Engineer: Which surface does the binder cover? The target is a LytTR family DNA-binding domain-containing protein from Clostridium: MKIRLDIDSKLKDIFVDIRAPKLDKKVYEIMNLLEKERLEKLTAYRNSKIYLINIEDIYCFYTEARKVCLYTENESFYIKYTLLELEERLKGTSMIRASKGVIINMDKVLNFEQMFNGNLVVNFENGKKEYVSRRYLKNIKDYLNIGGN

The starting design is an 89-residue minibinder: MILRETPEVEVAAFESRGRVYVLSFEEVEDEGRRYAIPVLRPSRSPRARQEALLERTRADPELREALARFHAMFGGPFPPAENFRLVRQ

Here is the predicted structure of the unmutated complex.
């Protein structure tokens, strides 16, 4: 494999050009390495149309009718990722698994409320709410760094 | 007529991942009884107010205890809301 560095002050950003005789395992490994640090957008679907959604705009991923969906401030979409895949790809970000069927964006939270039954309610800035199940409360605790040592 | 004001009484604060969170209590009514429900929110106050609340929380054992009791809720069964009271009058 040869690497050539071409610094050009006219470029607006880094440009990566992968030239190979065929699309094989080695090419996919290079692409995966580059994408691992760059999951900023994902493909989403609504009304037979395709959208590219910025991850930072997503309030919540959820499961509905055996599909994984997401909502932004005003709209909802379905996606072709599983919640497990999302959790792995978004590990270390503000995206926190809140129940078996829900991942929330901690950056979109307006507040958390404790319910009388012991569940936690997440209120988002767009007026929607989600519930944190008892089994997943530790994930919120760990993100907020509550309980110290 | 007595209007029910909903002033958030800021009790305690902590900082996590570069963001200040504020613990407050909001009154709710359920079956004719009044309870104080703990509410945690990211602070939107000016930095000077955030710093003052952080310092007050560090300096006051009762505020640290209130925050510690709130933290315990994430580690096991939540107590009923009636068990979570303001520690200052």
């Amino acid at each position: 494999m040869k690497i050539r560095l071409d610094i050009d002050s006219k470029l607006k950003d880094i440009f990566v050009d992968i030239r190979a005789p065929k699309l094989d395992k080695k090419v996919y490994e290079i692409m995966n390495l580059l994408e691992k640090e760059r999951l900023e957008k994902l493909t989403a679907y609504r009304n037979s149309k395709i959208y590219l959604i910025n991850i930072e705009d997503i309030y919540c991923f959820y499961t509905e009718a055996r599909k994984v969906c997401l909502y932004t401030e005003n709209e909802s979409f379905y996606i072709k990722y599983t919640l497990l895949e999302l959790e792995e790809r978004l590990k270390g970000t503000s995206m926190i698994r809140a129940s078996k069927g829900v991942i929330i964006n901690m950056d979109k939270v307006l507040n958390f409320e404790q319910m009388f039954n012991g569940n936690l309610v997440v209120n988002f800035e767009n007026g929607k709410k989600e519930y944190v199940s008892r089994r997943y409360l530790k994930n919120i605790k760990d993100y907020l760094n509550i309980g110290g040592n | 007529m007595i209007l029910r004001e909903t002033p958030e009484v800021e009790v305690a604060a902590f900082e996590s991942r570069g963001r200040v969170y504020v613990l407050s209590f909001e009154e709710v009514e359920d079956e004719g009884r009044r309870y104080a429900i703990p509410v945690l929110r990211p602070s939107r106050s000016p930095r000077a107010r955030q710093e003052a609340l952080l310092e007050r929380t560090r300096a006051d054992p009762e505020l640290r205890e209130a925050l510690a009791r709130f933290h315990a809720m994430f580690g096991g069964p939540f107590p009923p809301a009636e068990n979570f009271r303001l520690v200052r009058q």

Analyst: It covers the target strand around N111 to Q114, the F116 loop, and a hydrophobic patch including L137, I140, L144 and I146. Any residue numbered above 89 is the target's. Every structure and outcome here comes from a computed prediction, and none is measured.

Engineer: In the first step, is the F14L, E26P, P42D variant worse at binding than the start, our incumbent?

Analyst: Yes, it is predicted to be worse. Binder F14 originally rests against L144 and I146, and the variant has no reliable pose. Leucine may cover that patch less well, or proline may disrupt the binder's second strand.

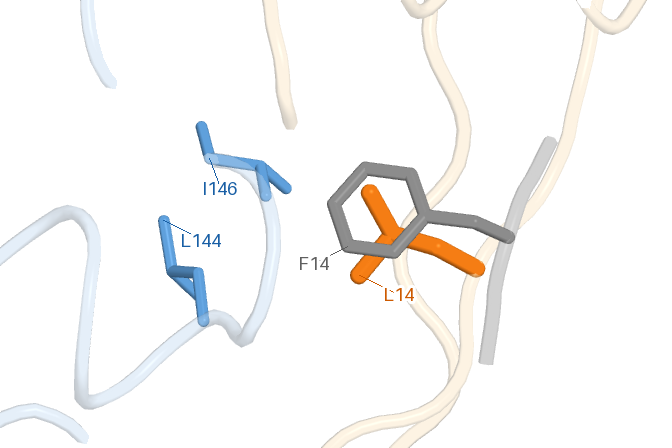
F14L beside target L144 and I146, with the old side chain gray, the new one orange and target residues blue. Each close-up shows one of several predicted models, with close polar atoms joined by dashes; the discussion ignores those that don't recur across predictions.

Engineer: Is binding better after F14M and S16W, or not?

Analyst: No, it is modelled as worse. Binder S16 hydrogen-bonds to the backbone of Y143 and L144, where tryptophan may be too bulky, though the variant's placement is uncertain.

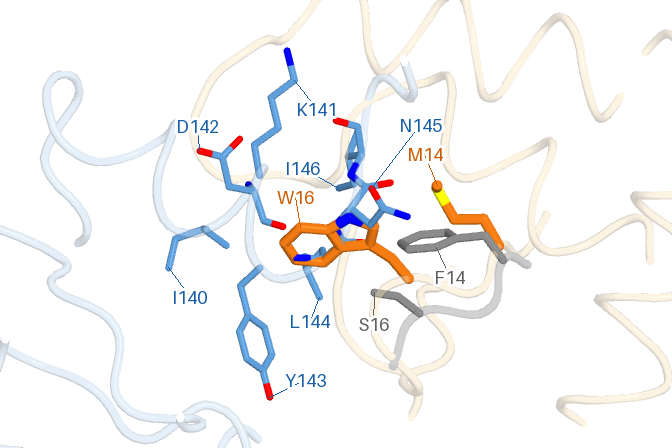
S16W and F14M laid onto the earlier pose, with target I140 through I146.

Engineer: Do F14L and R17W leave the target bound more firmly?

Analyst: No, less firmly in the prediction, with no dependable pose. Binder R17 lies against Y143 and bonds to its backbone. Tryptophan may not reproduce that, but F14L could also be responsible.

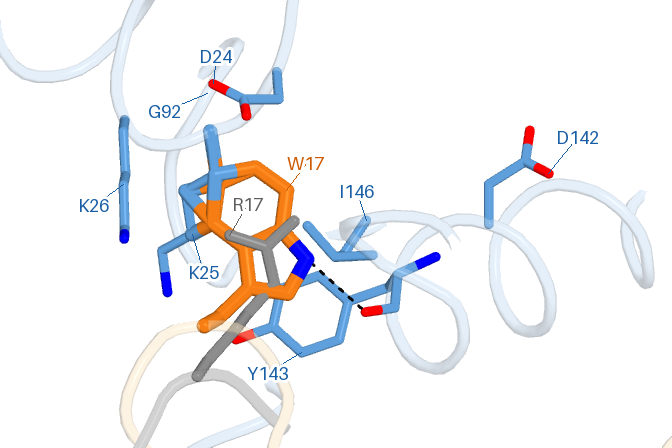
R17W with target D24, K25, K26, G92, D142, Y143 and I146.

Engineer: Could E26D, D30A and L40R weaken the interaction?

Analyst: Yes, weakening is expected. In the incumbent, E26 sits near the like-charged E113, D30 touches F116, and L40 meets F112 through packing and a backbone hydrogen bond. The new contacts are unresolved, but arginine would put charge in a greasy spot.

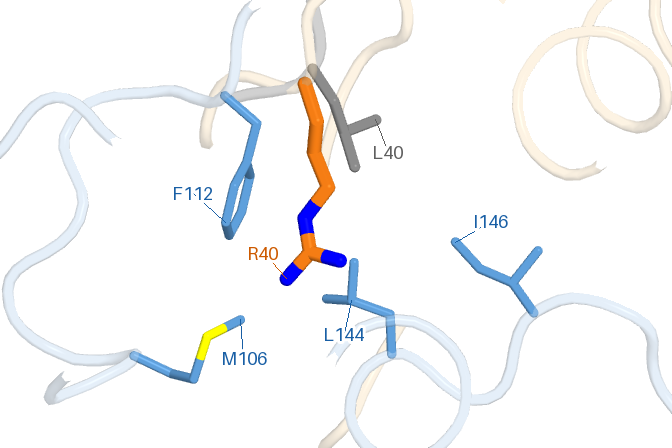
L40R laid onto the earlier pose, with target M106, F112, L144 and I146.

Engineer: How would R17F and F74N change engagement?

Analyst: They weaken predicted engagement and leave no trustworthy pose. Binder F74 nestles among L120, I140, K141 and I146, a site that small, polar asparagine probably fills poorly. R17's bond to Y143 is also at risk.

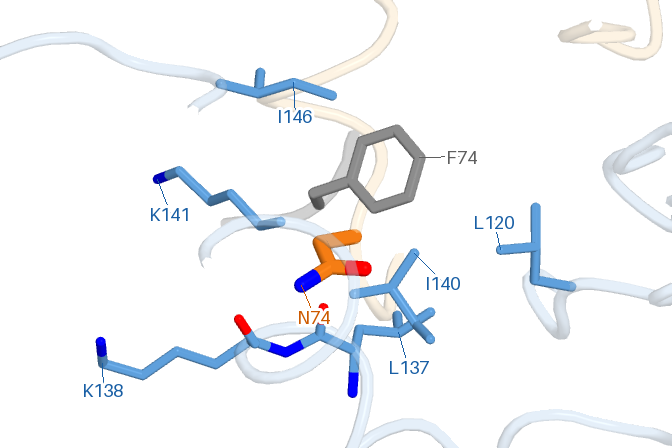
F74N laid onto the earlier pose, with target L120, L137, K138, I140, K141 and I146.

Engineer: Would you keep or drop the E26L, L40A, R44Q variant?

Analyst: Drop it; computed binding suffers and the pose is uncertain. Removing the charge near E113 may not make up for less packing on F112 and the loss of R44's salt bridge to E125.

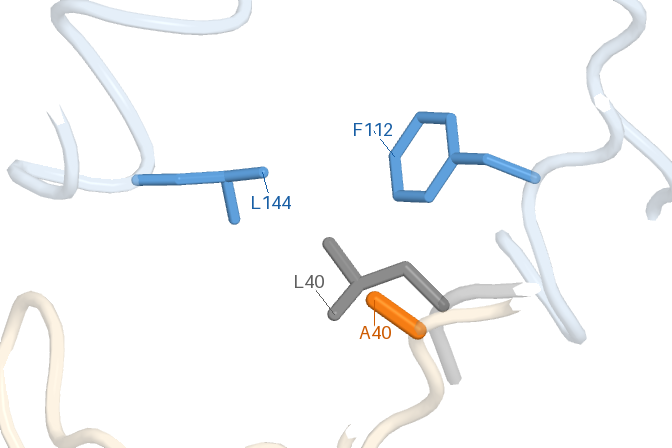
L40A with target F112 and L144.

Engineer: Is the R17K, R19E, A81L variant worse than the incumbent?

Analyst: Yes, predicted binding is worse. The original residues touch Y143, graze M106 and D107, and contact F116, respectively. No clear pose emerges, though glutamate at 19 could repel D107.

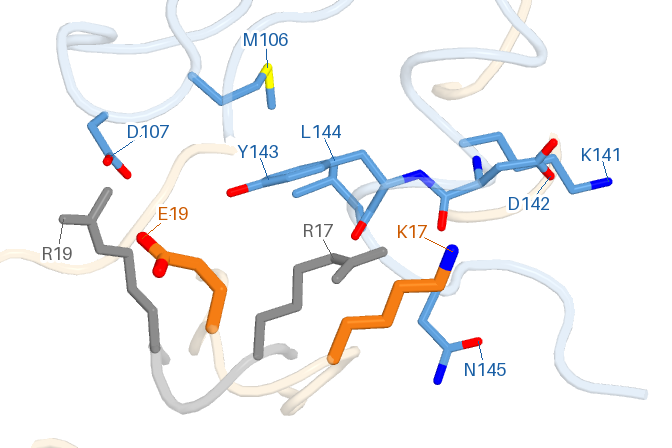
R17K and R19E laid onto the earlier pose, with target M106, D107 and K141 through N145.

Engineer: Is binding better after H71M and P79I?

Analyst: No, it is modelled as about the same, so the start stays. Methionine keeps histidine's contact with I146 and adds a backbone hydrogen bond to K141, while position 79 gives up a marginal touch on Q114.

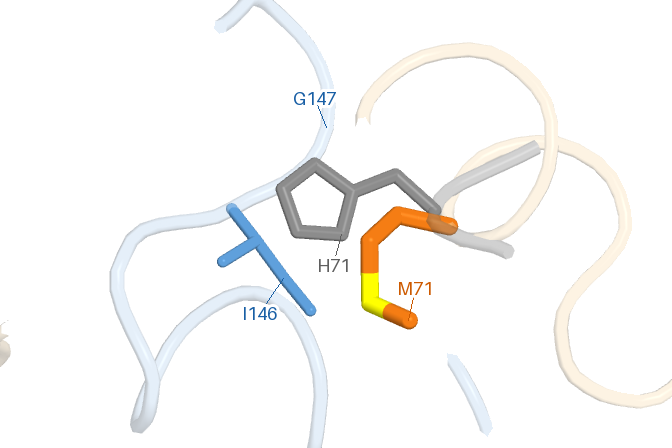
H71M with target I146 and G147.

Engineer: Do Y21I and V39E hold the target more firmly?

Analyst: No, a looser hold is expected. Binder Y21 leans on L144, and V39 on N111. Isoleucine has less reach and glutamate would add charge near E113, but without a credible pose these are inferences.

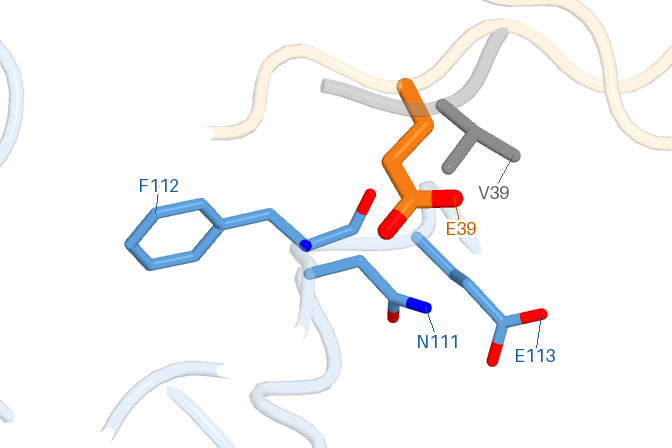
V39E laid onto the earlier pose, with target N111, F112 and E113.

Engineer: Could D30H, M73N and F78L weaken the interaction?

Analyst: Unlikely; it is predicted to be far stronger, and this becomes the incumbent. Binder F78 contacts Q114, G118, N119 and L137, whereas L78 lies against M115 and F116 and bonds backbone to backbone with F116. H30 still contacts F116, now without a negative charge, and N73 only brushes Q114. The new backbone pairing plausibly helps, but no mutation is isolated.

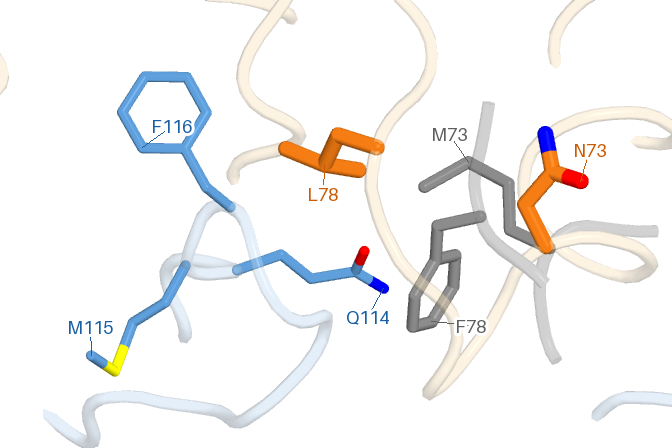
F78L and M73N, with the old binder laid onto the new pose, beside target Q114, M115 and F116.

Engineer: How would E5M, F14I and R41K change engagement?

Analyst: They weaken modelled engagement greatly. Position 5 has no stable contact, 14 stays marginal, and K41 keeps arginine's contact with N111. The damage may be indirect, since hydrogen bonds from S16, R17 and P38 to the backbones of L144, Y143 and Q114 disappear.

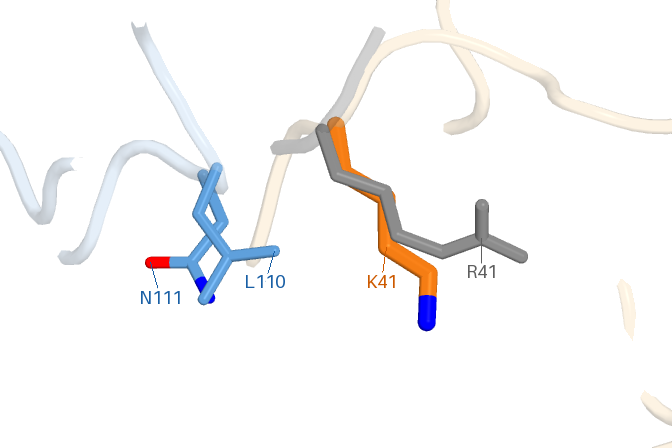
R41K with target L110 and N111.

Engineer: Would you keep or drop P38R, P42F and H71L?

Analyst: Drop them; predicted binding suffers badly. R38 keeps the backbone bond with Q114 but loses proline's packing, and F70 leaves I146. Position 42 still skims V109 and L110, and 71 still meets I146. These changes hardly explain so large a fall.

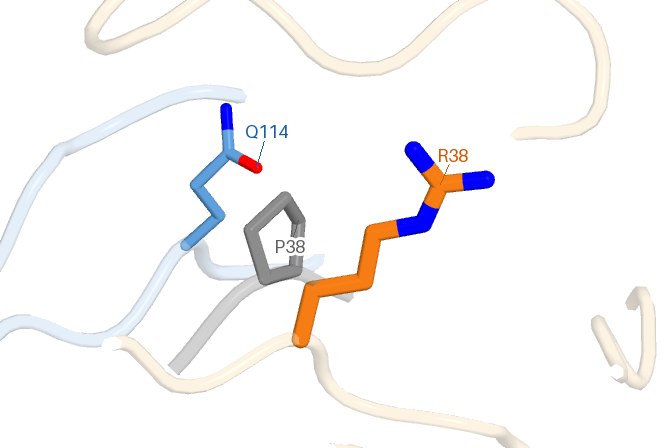
P38R with target Q114.

Engineer: Is the S16L, P42Y, N73Q variant worse at binding?

Analyst: Yes, far worse by prediction, with no convincing pose. Binder P42 and N73 make only glancing contacts, whereas S16 bonds to Y143 and L144. Leucine, like tryptophan earlier, adds bulk and removes the hydroxyl, which makes it a suspect.

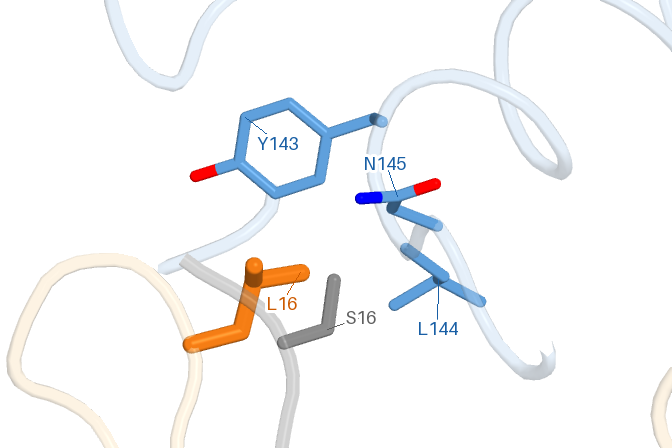
S16L with target Y143, L144 and N145.

Engineer: Is binding better after A72E, G76E and L78F, or not?

Analyst: No, it is computed to be worse. Position 72 stays off the target, and 76 goes from grazing the F116 loop to a salt bridge with K141. However, F78 loses leucine's hold on M115 and F116, and P38 loses its backbone bond with Q114, which may outweigh that bridge.

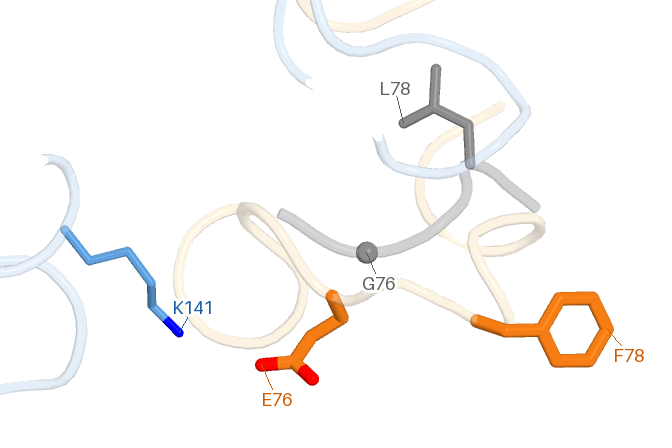
L78F and G76E, with the old binder laid onto the new pose, beside target K141.

Engineer: Do R44M and F70I leave the target bound more firmly?

Analyst: No, less firmly as modelled. I70 keeps phenylalanine's contact with I146, but neutral M44 cannot replace the salt bridge to E125, which is the likelier cost.

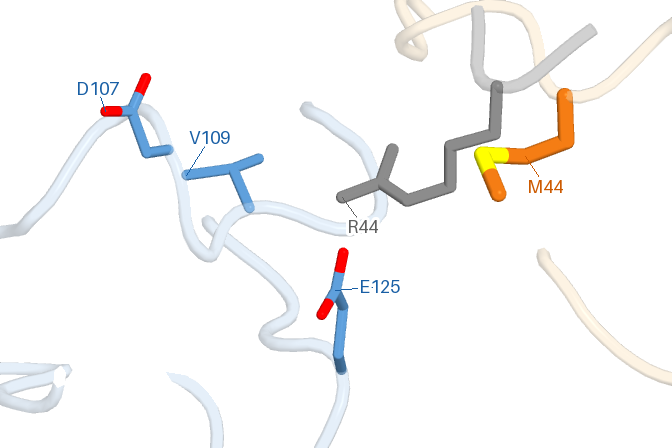
R44M with target D107, V109 and E125.

Engineer: Could P38G and L78W weaken the interaction?

Analyst: Unlikely; it is expected to stay similar, so the incumbent stands. G38 loses proline's packing but still bonds to Q114. W78 retains the backbone pairing with F116 and adds a bond to Q114, suggesting that a large ring can fit there.

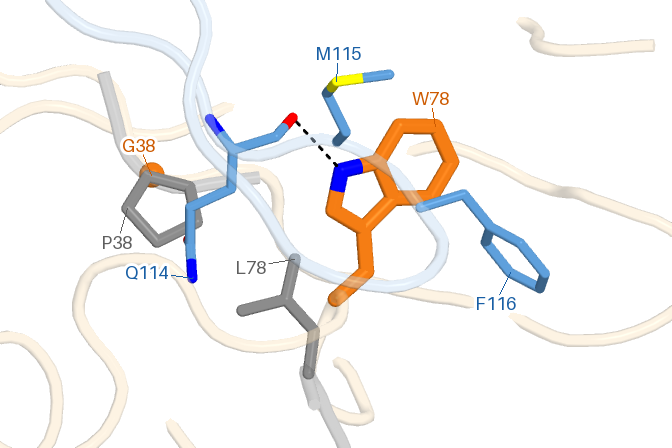
L78W and P38G with target Q114, M115 and F116.

Engineer: How would H30Y and L78F change engagement?

Analyst: They weaken it in the prediction. Both positions still touch F116, but the backbone bonds from 78 to F116 and from P38 to Q114 vanish. Packing alone seems a poor substitute.

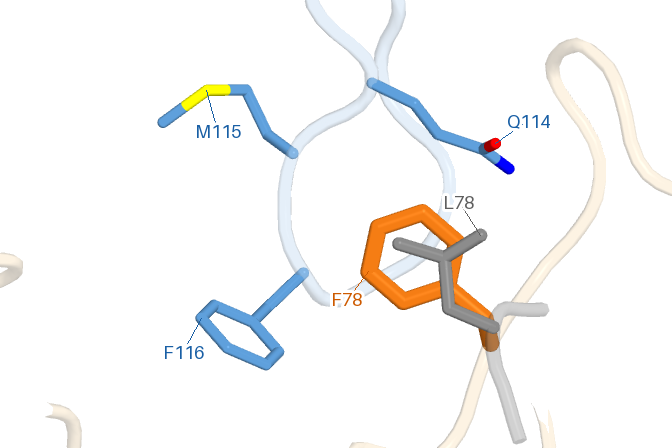
L78F with target Q114, M115 and F116.

Engineer: Would you keep or drop I37K and A66L?

Analyst: Keep them; predicted binding improves, giving a new incumbent. Binder I37 rests on F116, whereas K37 forms a salt bridge with E113, the acid near binder E26. F74 also gains contacts with L137 and I140. The charge pairing is a plausible cause, though L66, with no stable target contact, could help indirectly.

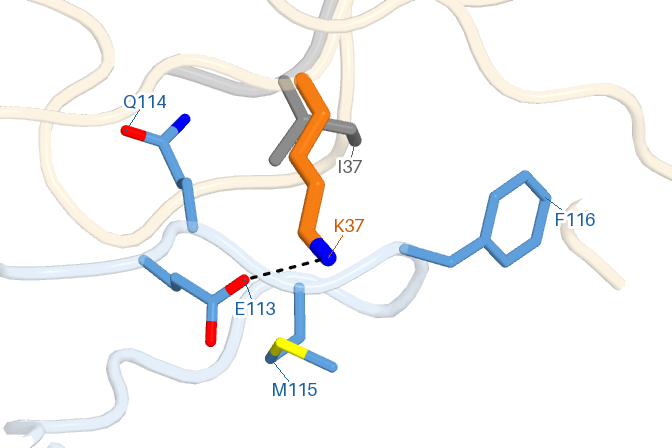
I37K with target E113, Q114, M115 and F116.

Engineer: Is the H30M, P38N, P77N variant worse than that incumbent?

Analyst: Yes, it is modelled as worse. M30 stays on F116, N38 trades packing on Q114 for another hydrogen bond, and N77 bonds to G118's backbone where proline only grazes the loop. Yet L78 loses its backbone bond with F116, perhaps because the prolines help hold the binder's shape.

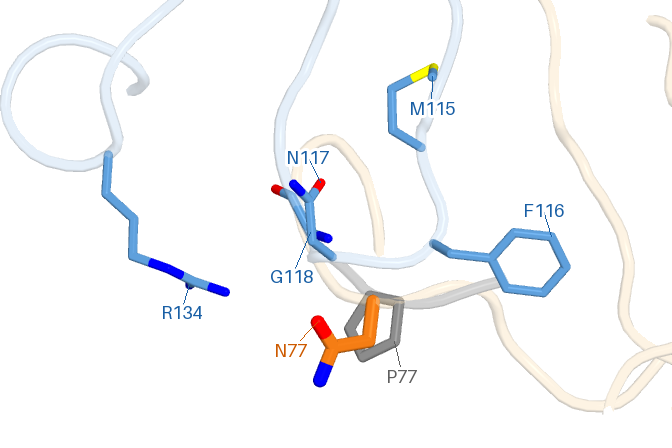
P77N with target M115, F116, N117, G118 and R134.

Engineer: Which design ranks best overall?

Analyst: The one carrying D30H, I37K, A66L, M73N and F78L, predicted to bind far better than the start: MILRETPEVEVAAFESRGRVYVLSFEEVEHEGRRYAKPVLRPSRSPRARQEALLERTRADPELRELLARFHANFGGPLPPAENFRLVRQ

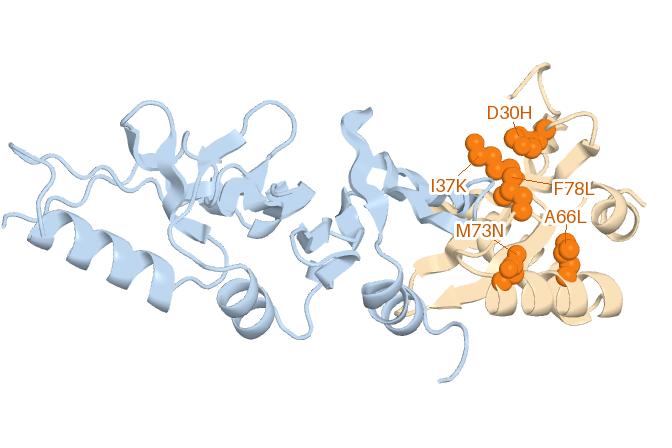
The whole final complex, with the target pale blue, the binder pale orange and side chains that differ from the start as orange spheres.

Engineer: What does this target want from a binder?

Analyst: Every step combines mutations, so individual preferences are inferred. The predictions favor backbone pairing from binder 40, 38 and 78 to target F112, Q114 and F116, with leucine at 40 and leucine or possibly tryptophan at 78. They favor F14, Y21 and F74 over the hydrophobic patch, H30 and Y35 against F116, and a small S16 beside R17 to bond to the backbone at Y143 and L144. Positive side chains at 19, 37 and 44 complement target D107, E113 and E125.

They disfavor variants with bulk at 16, acids at 19 or 39, arginine or alanine at 40, a neutral residue at 44, a small polar one at 74, or phenylalanine at 78. Extra contacts are best avoided when they cost the backbone pairing with F116.